# Nanobody design against an LprI-like domain

The target is a lysozyme inhibitor LprI-like N-terminal domain-containing protein from Alphaproteobacteria.

Target sequence: MFALILVGSLLASSQVKPSSQAEVRDICSLQNFSQVAFGNCLKAYVGESATRLATAERDAVARIENWDEDVRYRAQARGALATSNAEFLRFRARECGFASALAGGSIGTAREHWQLACVYELNISRAASLDGFVAGLPQRGS

Starting nanobody, numbered sequentially along the chain: EVQLVESGGGLVQAGGSLRLSCVASGITFGLYDMAWYRQPPGNERDWVATIIDDLTFYADSVKGRFTVSRDNAKNTLYLQMNSLEPEDTATYYCWDGQRRIWGQGTLVTVSS

All structures and outcomes here are computed predictions rather than measurements, and real binding may differ.

## 1. A59→I and R100→V

The first mutant edits binder A59 in CDR2, which has no lasting target contact, and binder R100 in CDR3, which lies against target A54 and R58 and hydrogen-bonds to the A54 backbone. On the matter of this pair, predicted binding suffers greatly.

No reliable placement emerges. Valine lacks arginine's reach and side-chain hydrogen bonding, which may matter, but the edits cannot be separated. The starting design remains the current lead.

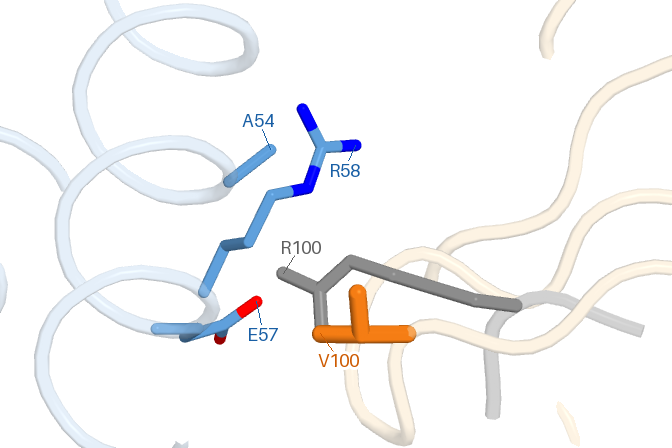
R100→V near target A54, E57 and R58, with the old side chain gray, the new one orange and target residues blue. The close-ups each come from a single predicted structure, whose polar contacts are dashed; the text follows the consensus of the predictions, so the two can differ.

## 2. F57→S

Binder F57 in CDR2 rests against target L6, K43 and V46. Following F57→S, the complex is predicted to show impaired binding.

Serine only grazes target K43. The binder shifts, separating its W47 from target I5 and its W95 from target F2. A small polar group probably cannot cover this largely nonpolar patch, and the edit is dropped.

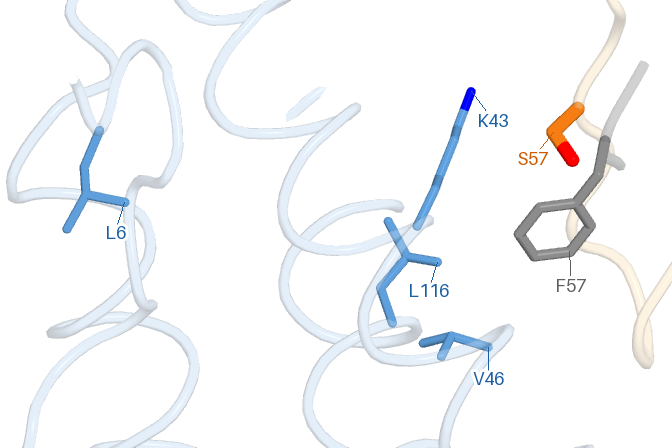
F57→S with target L6, K43, V46 and L116.

## 3. F57→W

This mutant enlarges the same binder ring, which touches target L6, K43 and V46. Status of F57→W: predicted affinity improves over the current lead.

W57 keeps only its contact with target K43. Binder L55 also loses target V119, and binder T56 loses its backbone hydrogen bond to K43. These losses do not explain the gain, though a broad indole may suit lysine's long aliphatic stem and positive tip. W57 is carried forward.

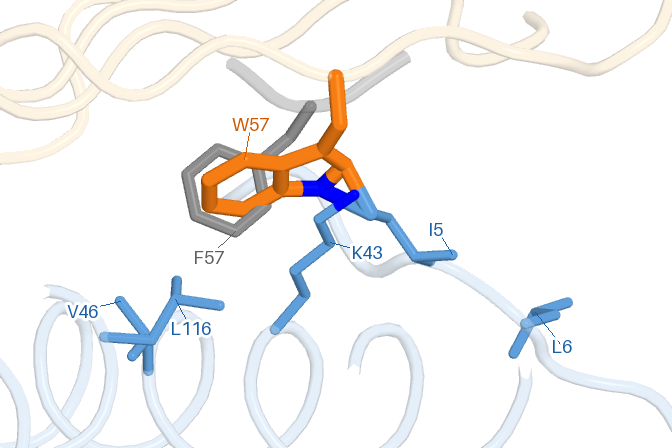
F57→W with target I5, L6, K43, V46 and L116.

## 4. I52→V and G97→Q

Binder I52 in CDR2 lightly brushes target V46, A50, R92 and V119, while binder G97 in CDR3 skims target A54. On the matter of I52→V with G97→Q, modelled binding suffers.

The binder repositions, bringing V52 against target V46 and V119 and Q97 against target A50. Binder Y32 also meets target A93, and binder W57 meets target L116. The added contacts do not account for the loss, which may reflect a poorer overall fit. Neither edit is kept.

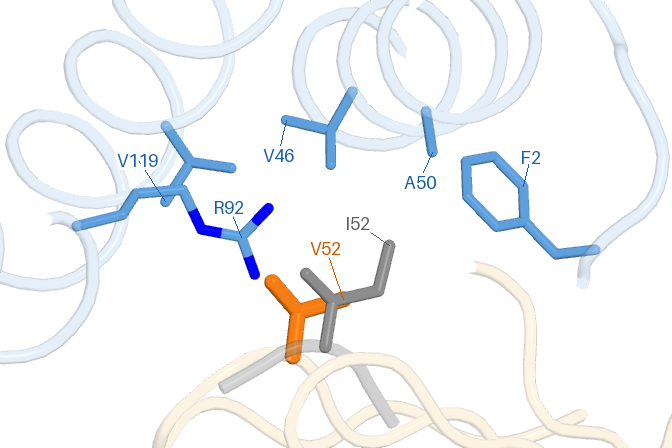
I52→V with target F2, V46, A50, R92 and V119.

## 5. R100→D

Binder R100 lies along target A54 and R58, and this edit reverses its charge. Following R100→D, the complex is expected to bind less well.

D100 makes only glancing contact with target R58, while binder Q98 picks up target E57. An acid beside an arginine looks attractive, but no salt bridge appears. Reaching the target helix probably matters more here than matching its charge, so R100 stays.

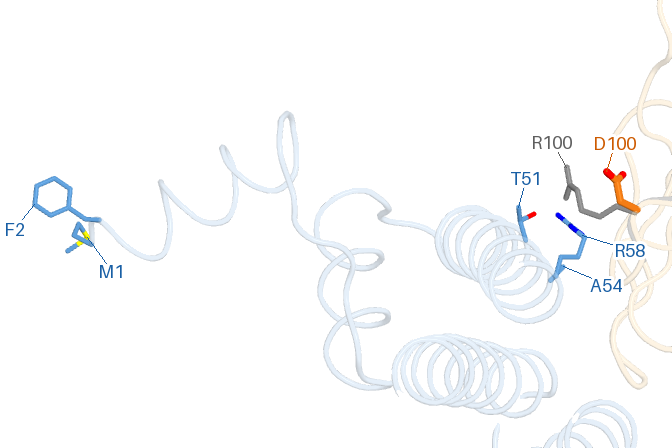
R100→D with target T51, A54 and R58 among the residues drawn.

## 6. F29→Y and Y32→E

Both edits fall in CDR1, where binder F29 touches target A82 and A86 and binder Y32 touches target L89. Status of the pair: predicted affinity stays about level with the current lead.

Y29 lies against target A86 and L89, and E32 retains L89, although binder Q98 loses it. Glutamate's methylene groups may stand in for part of the ring, or the two edits may offset each other. The current lead is unchanged.

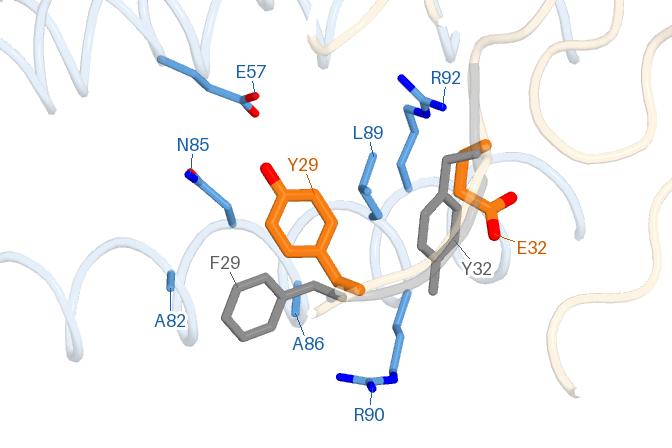
F29→Y and Y32→E with target A82, A86, L89, R90 and R92 among the residues drawn.

## 7. F29→D and L55→Y

Binder F29 covers target A82 and A86, and binder L55 in CDR2 nestles against target Q115 and L116. On the matter of F29→D with L55→Y, predicted binding suffers severely.

The mutant has no dependable binding orientation. Aspartate would put a charge against small nonpolar residues, and tyrosine could crowd the space that leucine occupies. Either might be responsible, and both are discarded.

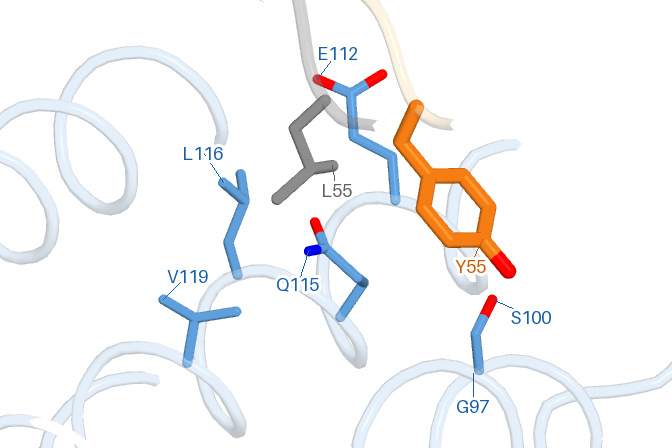
L55→Y with target E112, Q115, L116 and V119 among the residues drawn.

## 8. F29→L

Here leucine replaces the binder ring that covers target A82 and A86. Following F29→L, the complex shows impaired binding in the prediction.

L29 holds no persistent contact with the target. Binder L31 gains target R90, while binder R100 loses target A54. Hydrophobicity alone seems insufficient, perhaps because a flat ring spans an alanine-rich helix face better than a shorter, branched chain. F29 stays.

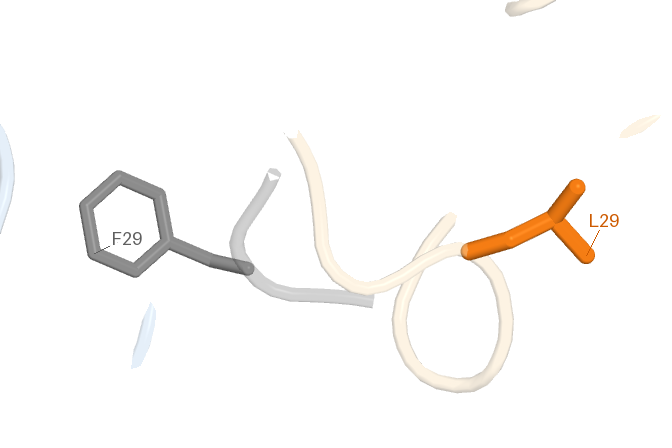
F29→L, with the old binder laid onto the new pose and no target residue near enough to draw.

## 9. F29→H and L55→Y

This mutant puts histidine in place of binder F29, next to target A82 and A86, and tyrosine in place of binder L55, next to target Q115 and L116. Status of the pair: computed affinity falls far below the current lead.

Again the binder cannot be placed with confidence. Histidine is smaller and more polar than phenylalanine, which could weaken its contact, but the L55→Y edit shared with mutant 7 is also suspect. Neither edit is kept.

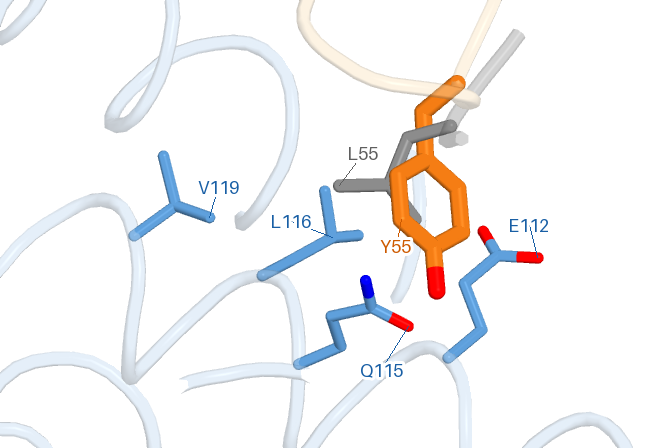
L55→Y with target E112, Q115, L116 and V119.

## 10. F29→L and L55→Y

The same binder positions change, with F29 starting against target A82 and A86 and L55 against target Q115 and L116. On the matter of F29→L with L55→Y, expected binding suffers heavily.

No credible bound arrangement is found. Mutant 8 carries F29→L alone and still docks, with a smaller loss, so the comparison points to L55→Y for the extra damage. Tyrosine is plausibly too bulky here. The current lead stands.

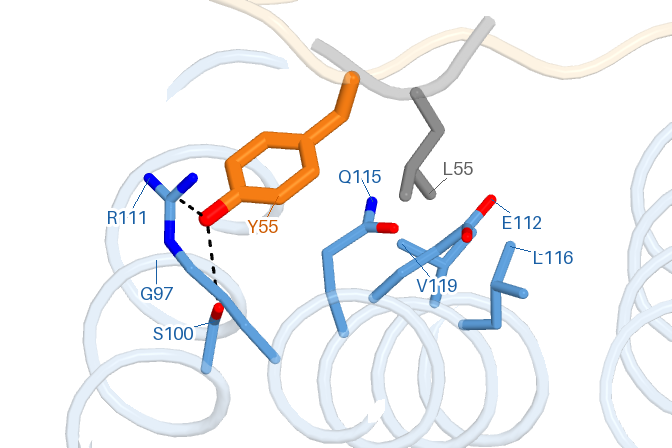
L55→Y with target R111, E112, Q115, L116 and V119 among the residues drawn.

## 11. W57→V

Binder W57 leans on target K43. Following W57→V, the complex is predicted to show greatly impaired binding.

The binder's position becomes uncertain, leaving no trustworthy contacts. Valine is nonpolar but short, and together with the serine result this suggests that the site needs a broad side chain. W57 is retained.

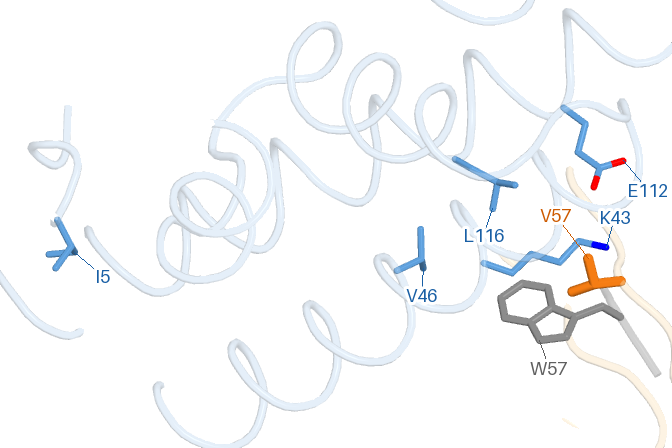
W57→V with target I5, K43, V46, E112 and L116.

## 12. Y32→F

This edit removes the hydroxyl from binder Y32, which touches target L89. Status of Y32→F: modelled affinity improves over the current lead.

F32 keeps target L89 and adds target R90, and the backbone of binder F29 now hydrogen-bonds to R90. Without the hydroxyl, the ring may settle more closely against the leucine and the arginine's stem, helping to seat CDR1. F32 joins W57 in the current lead.

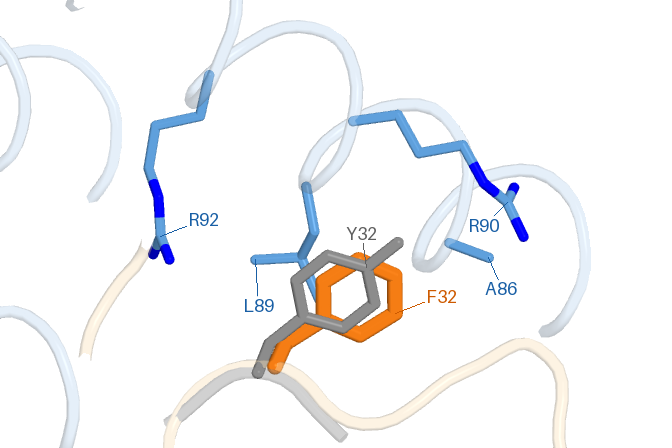
Y32→F with target A86, L89, R90 and R92.

## 13. L55→F

Binder L55 sits against target Q115 and L116. On the matter of L55→F, predicted binding suffers sharply.

F55 keeps both neighbors and reaches target E112, but binder R100 loses target A54. With no hydroxyl and no second edit involved, the ring itself looks unsuitable, in line with the L55→Y mutants. Its bulk may disturb how the rest of the binder sits. L55 stays.

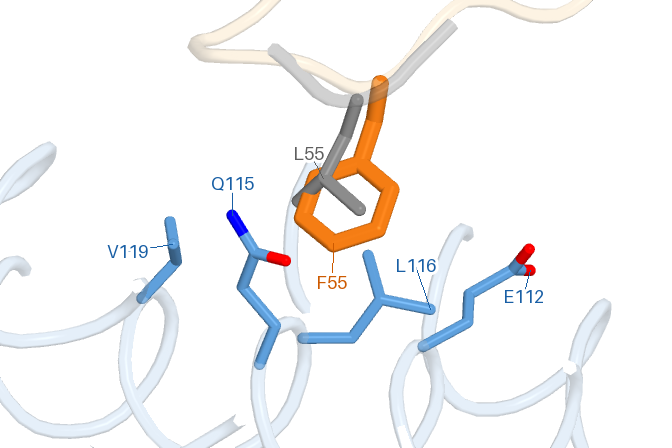
L55→F with target E112, Q115, L116 and V119.

## 14. F29→I

Binder F29 now touches target A82 and A86 and hydrogen-bonds through its backbone to target R90. Following F29→I, the complex is expected to bind far less well.

I29 keeps only target A86. As with leucine, an aliphatic chain seems unable to replace the ring, and branching close to the backbone may also disfavor the loop shape that meets R90. The edit is dropped.

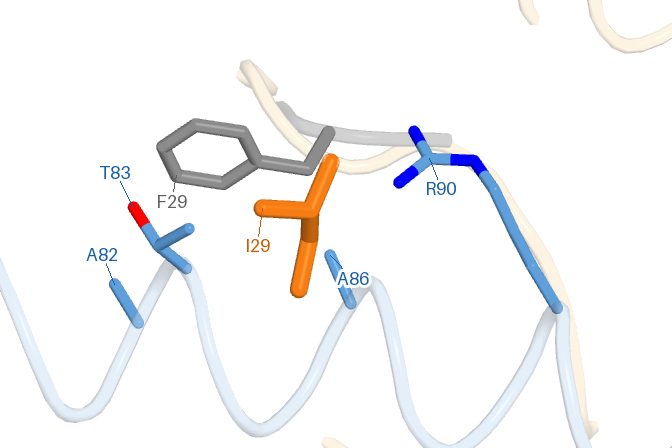
F29→I with target A82, T83, A86 and R90.

## 15. D33→E

Binder D33 in CDR1 forms a salt bridge with target R92, and this edit lengthens it by one methylene group. Status of D33→E: predicted affinity is greatly diminished versus the current lead.

No convincing complex forms. Since the charge is preserved, the likely cause is geometry: the longer acid may not fit beside R92, which also pairs with binder D53. D33 is retained.

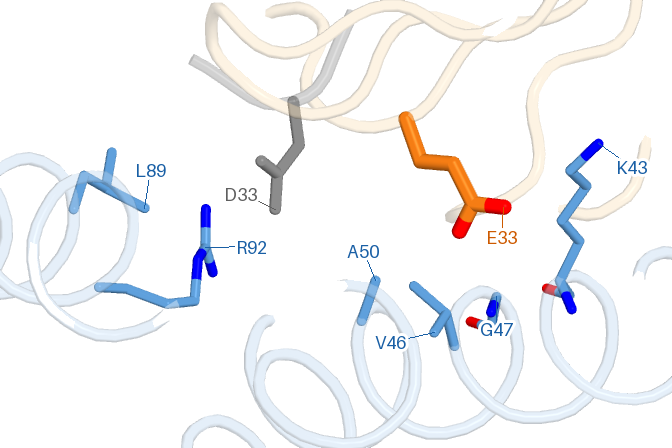
D33→E with target V46, A50, L89 and R92 among the residues drawn.

## 16. F29→Y and Q98→N

Binder F29 touches target A82 and A86, with its backbone bonded to target R90, and binder Q98 in CDR3 touches target L89. On the matter of F29→Y with Q98→N, computed binding improves.

Y29 keeps target A82 and the R90 hydrogen bond, while the shorter N98 only brushes target A54, E57 and L89. The contacts offer no clear explanation, and neither edit can be credited alone, although tyrosine preserves the ring that position 29 seems to prefer. Both enter the current lead.

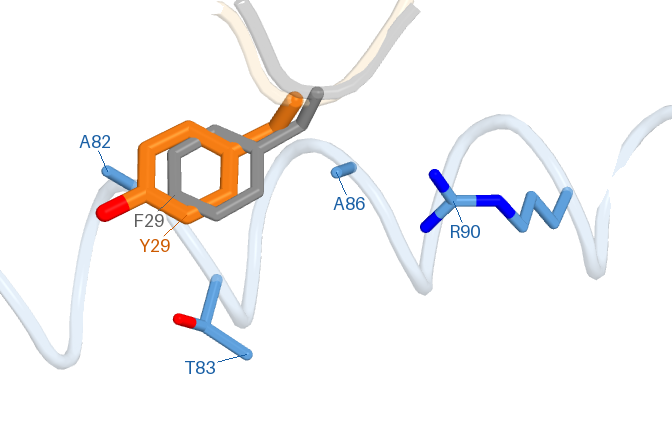
F29→Y with target A82, T83, A86 and R90.

## 17. W57→F

Binder W57 now contacts target K43 and L116, and this edit restores the starting residue. Following W57→F, the complex shows impaired binding in the prediction.

F57 keeps both contacts and adds target V46. Binder Y29 gains a hydrogen bond to target T83, while binder R100 loses target A54. The result agrees with mutant 3, suggesting that the larger ring fits better even though it touches fewer residues. W57 stays.

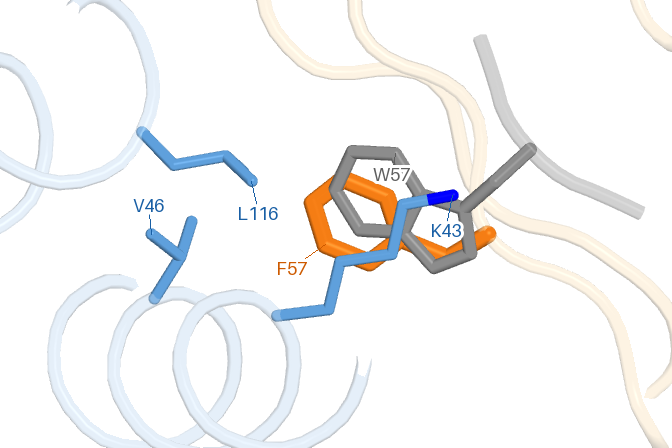
W57→F with target K43, V46 and L116.

## The best design and what the target favors

Mutant 16 is the best design, carrying F29→Y, Y32→F, F57→W and Q98→N. It is predicted to bind far better than the start, with a confidently modelled interface.

Final sequence: EVQLVESGGGLVQAGGSLRLSCVASGITYGLFDMAWYRQPPGNERDWVATIIDDLTWYADSVKGRFTVSRDNAKNTLYLQMNSLEPEDTATYYCWDGNRRIWGQGTLVTVSS

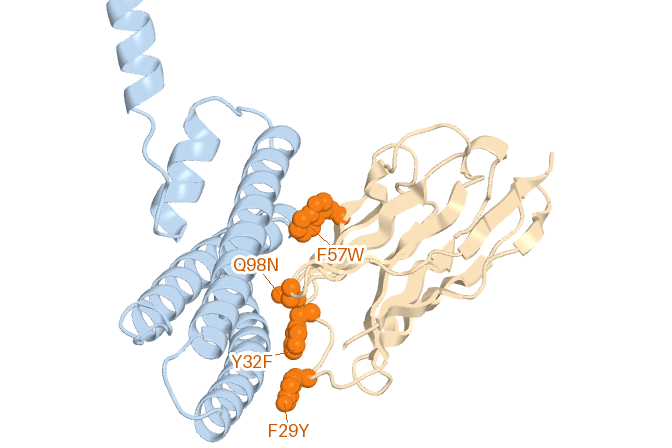
The whole final complex, with the target pale blue, the binder pale orange and side chains that differ from the start as orange spheres.

The predictions favor a binder that grips the target's helices with aromatic rings and a pair of acids. Binder D33 and D53 both form salt bridges with target R92. Aspartate is strongly preferred to glutamate at 33, while 53 is untested. In CDR1, the preference is for tyrosine or phenylalanine at 29, against target A82 with a backbone hydrogen bond to target R90, and for phenylalanine at 32, against target A86, L89 and R90.

In CDR2, the predictions favor tryptophan at binder 57, against target K43 and L116, and leucine at 55, against target Q115 and L116. Binder D54 adds a hydrogen bond to Q115. In CDR3, the long R100 side chain is worth keeping against target A54, despite the like charge of nearby target R58.

The predictions argue against rings at binder 55, small side chains at 57, leucine or isoleucine at 29, a longer acid at 33 and a short acid at 100. Throughout, they appear to reward side-chain shape and reach more than added contacts or charge matching alone.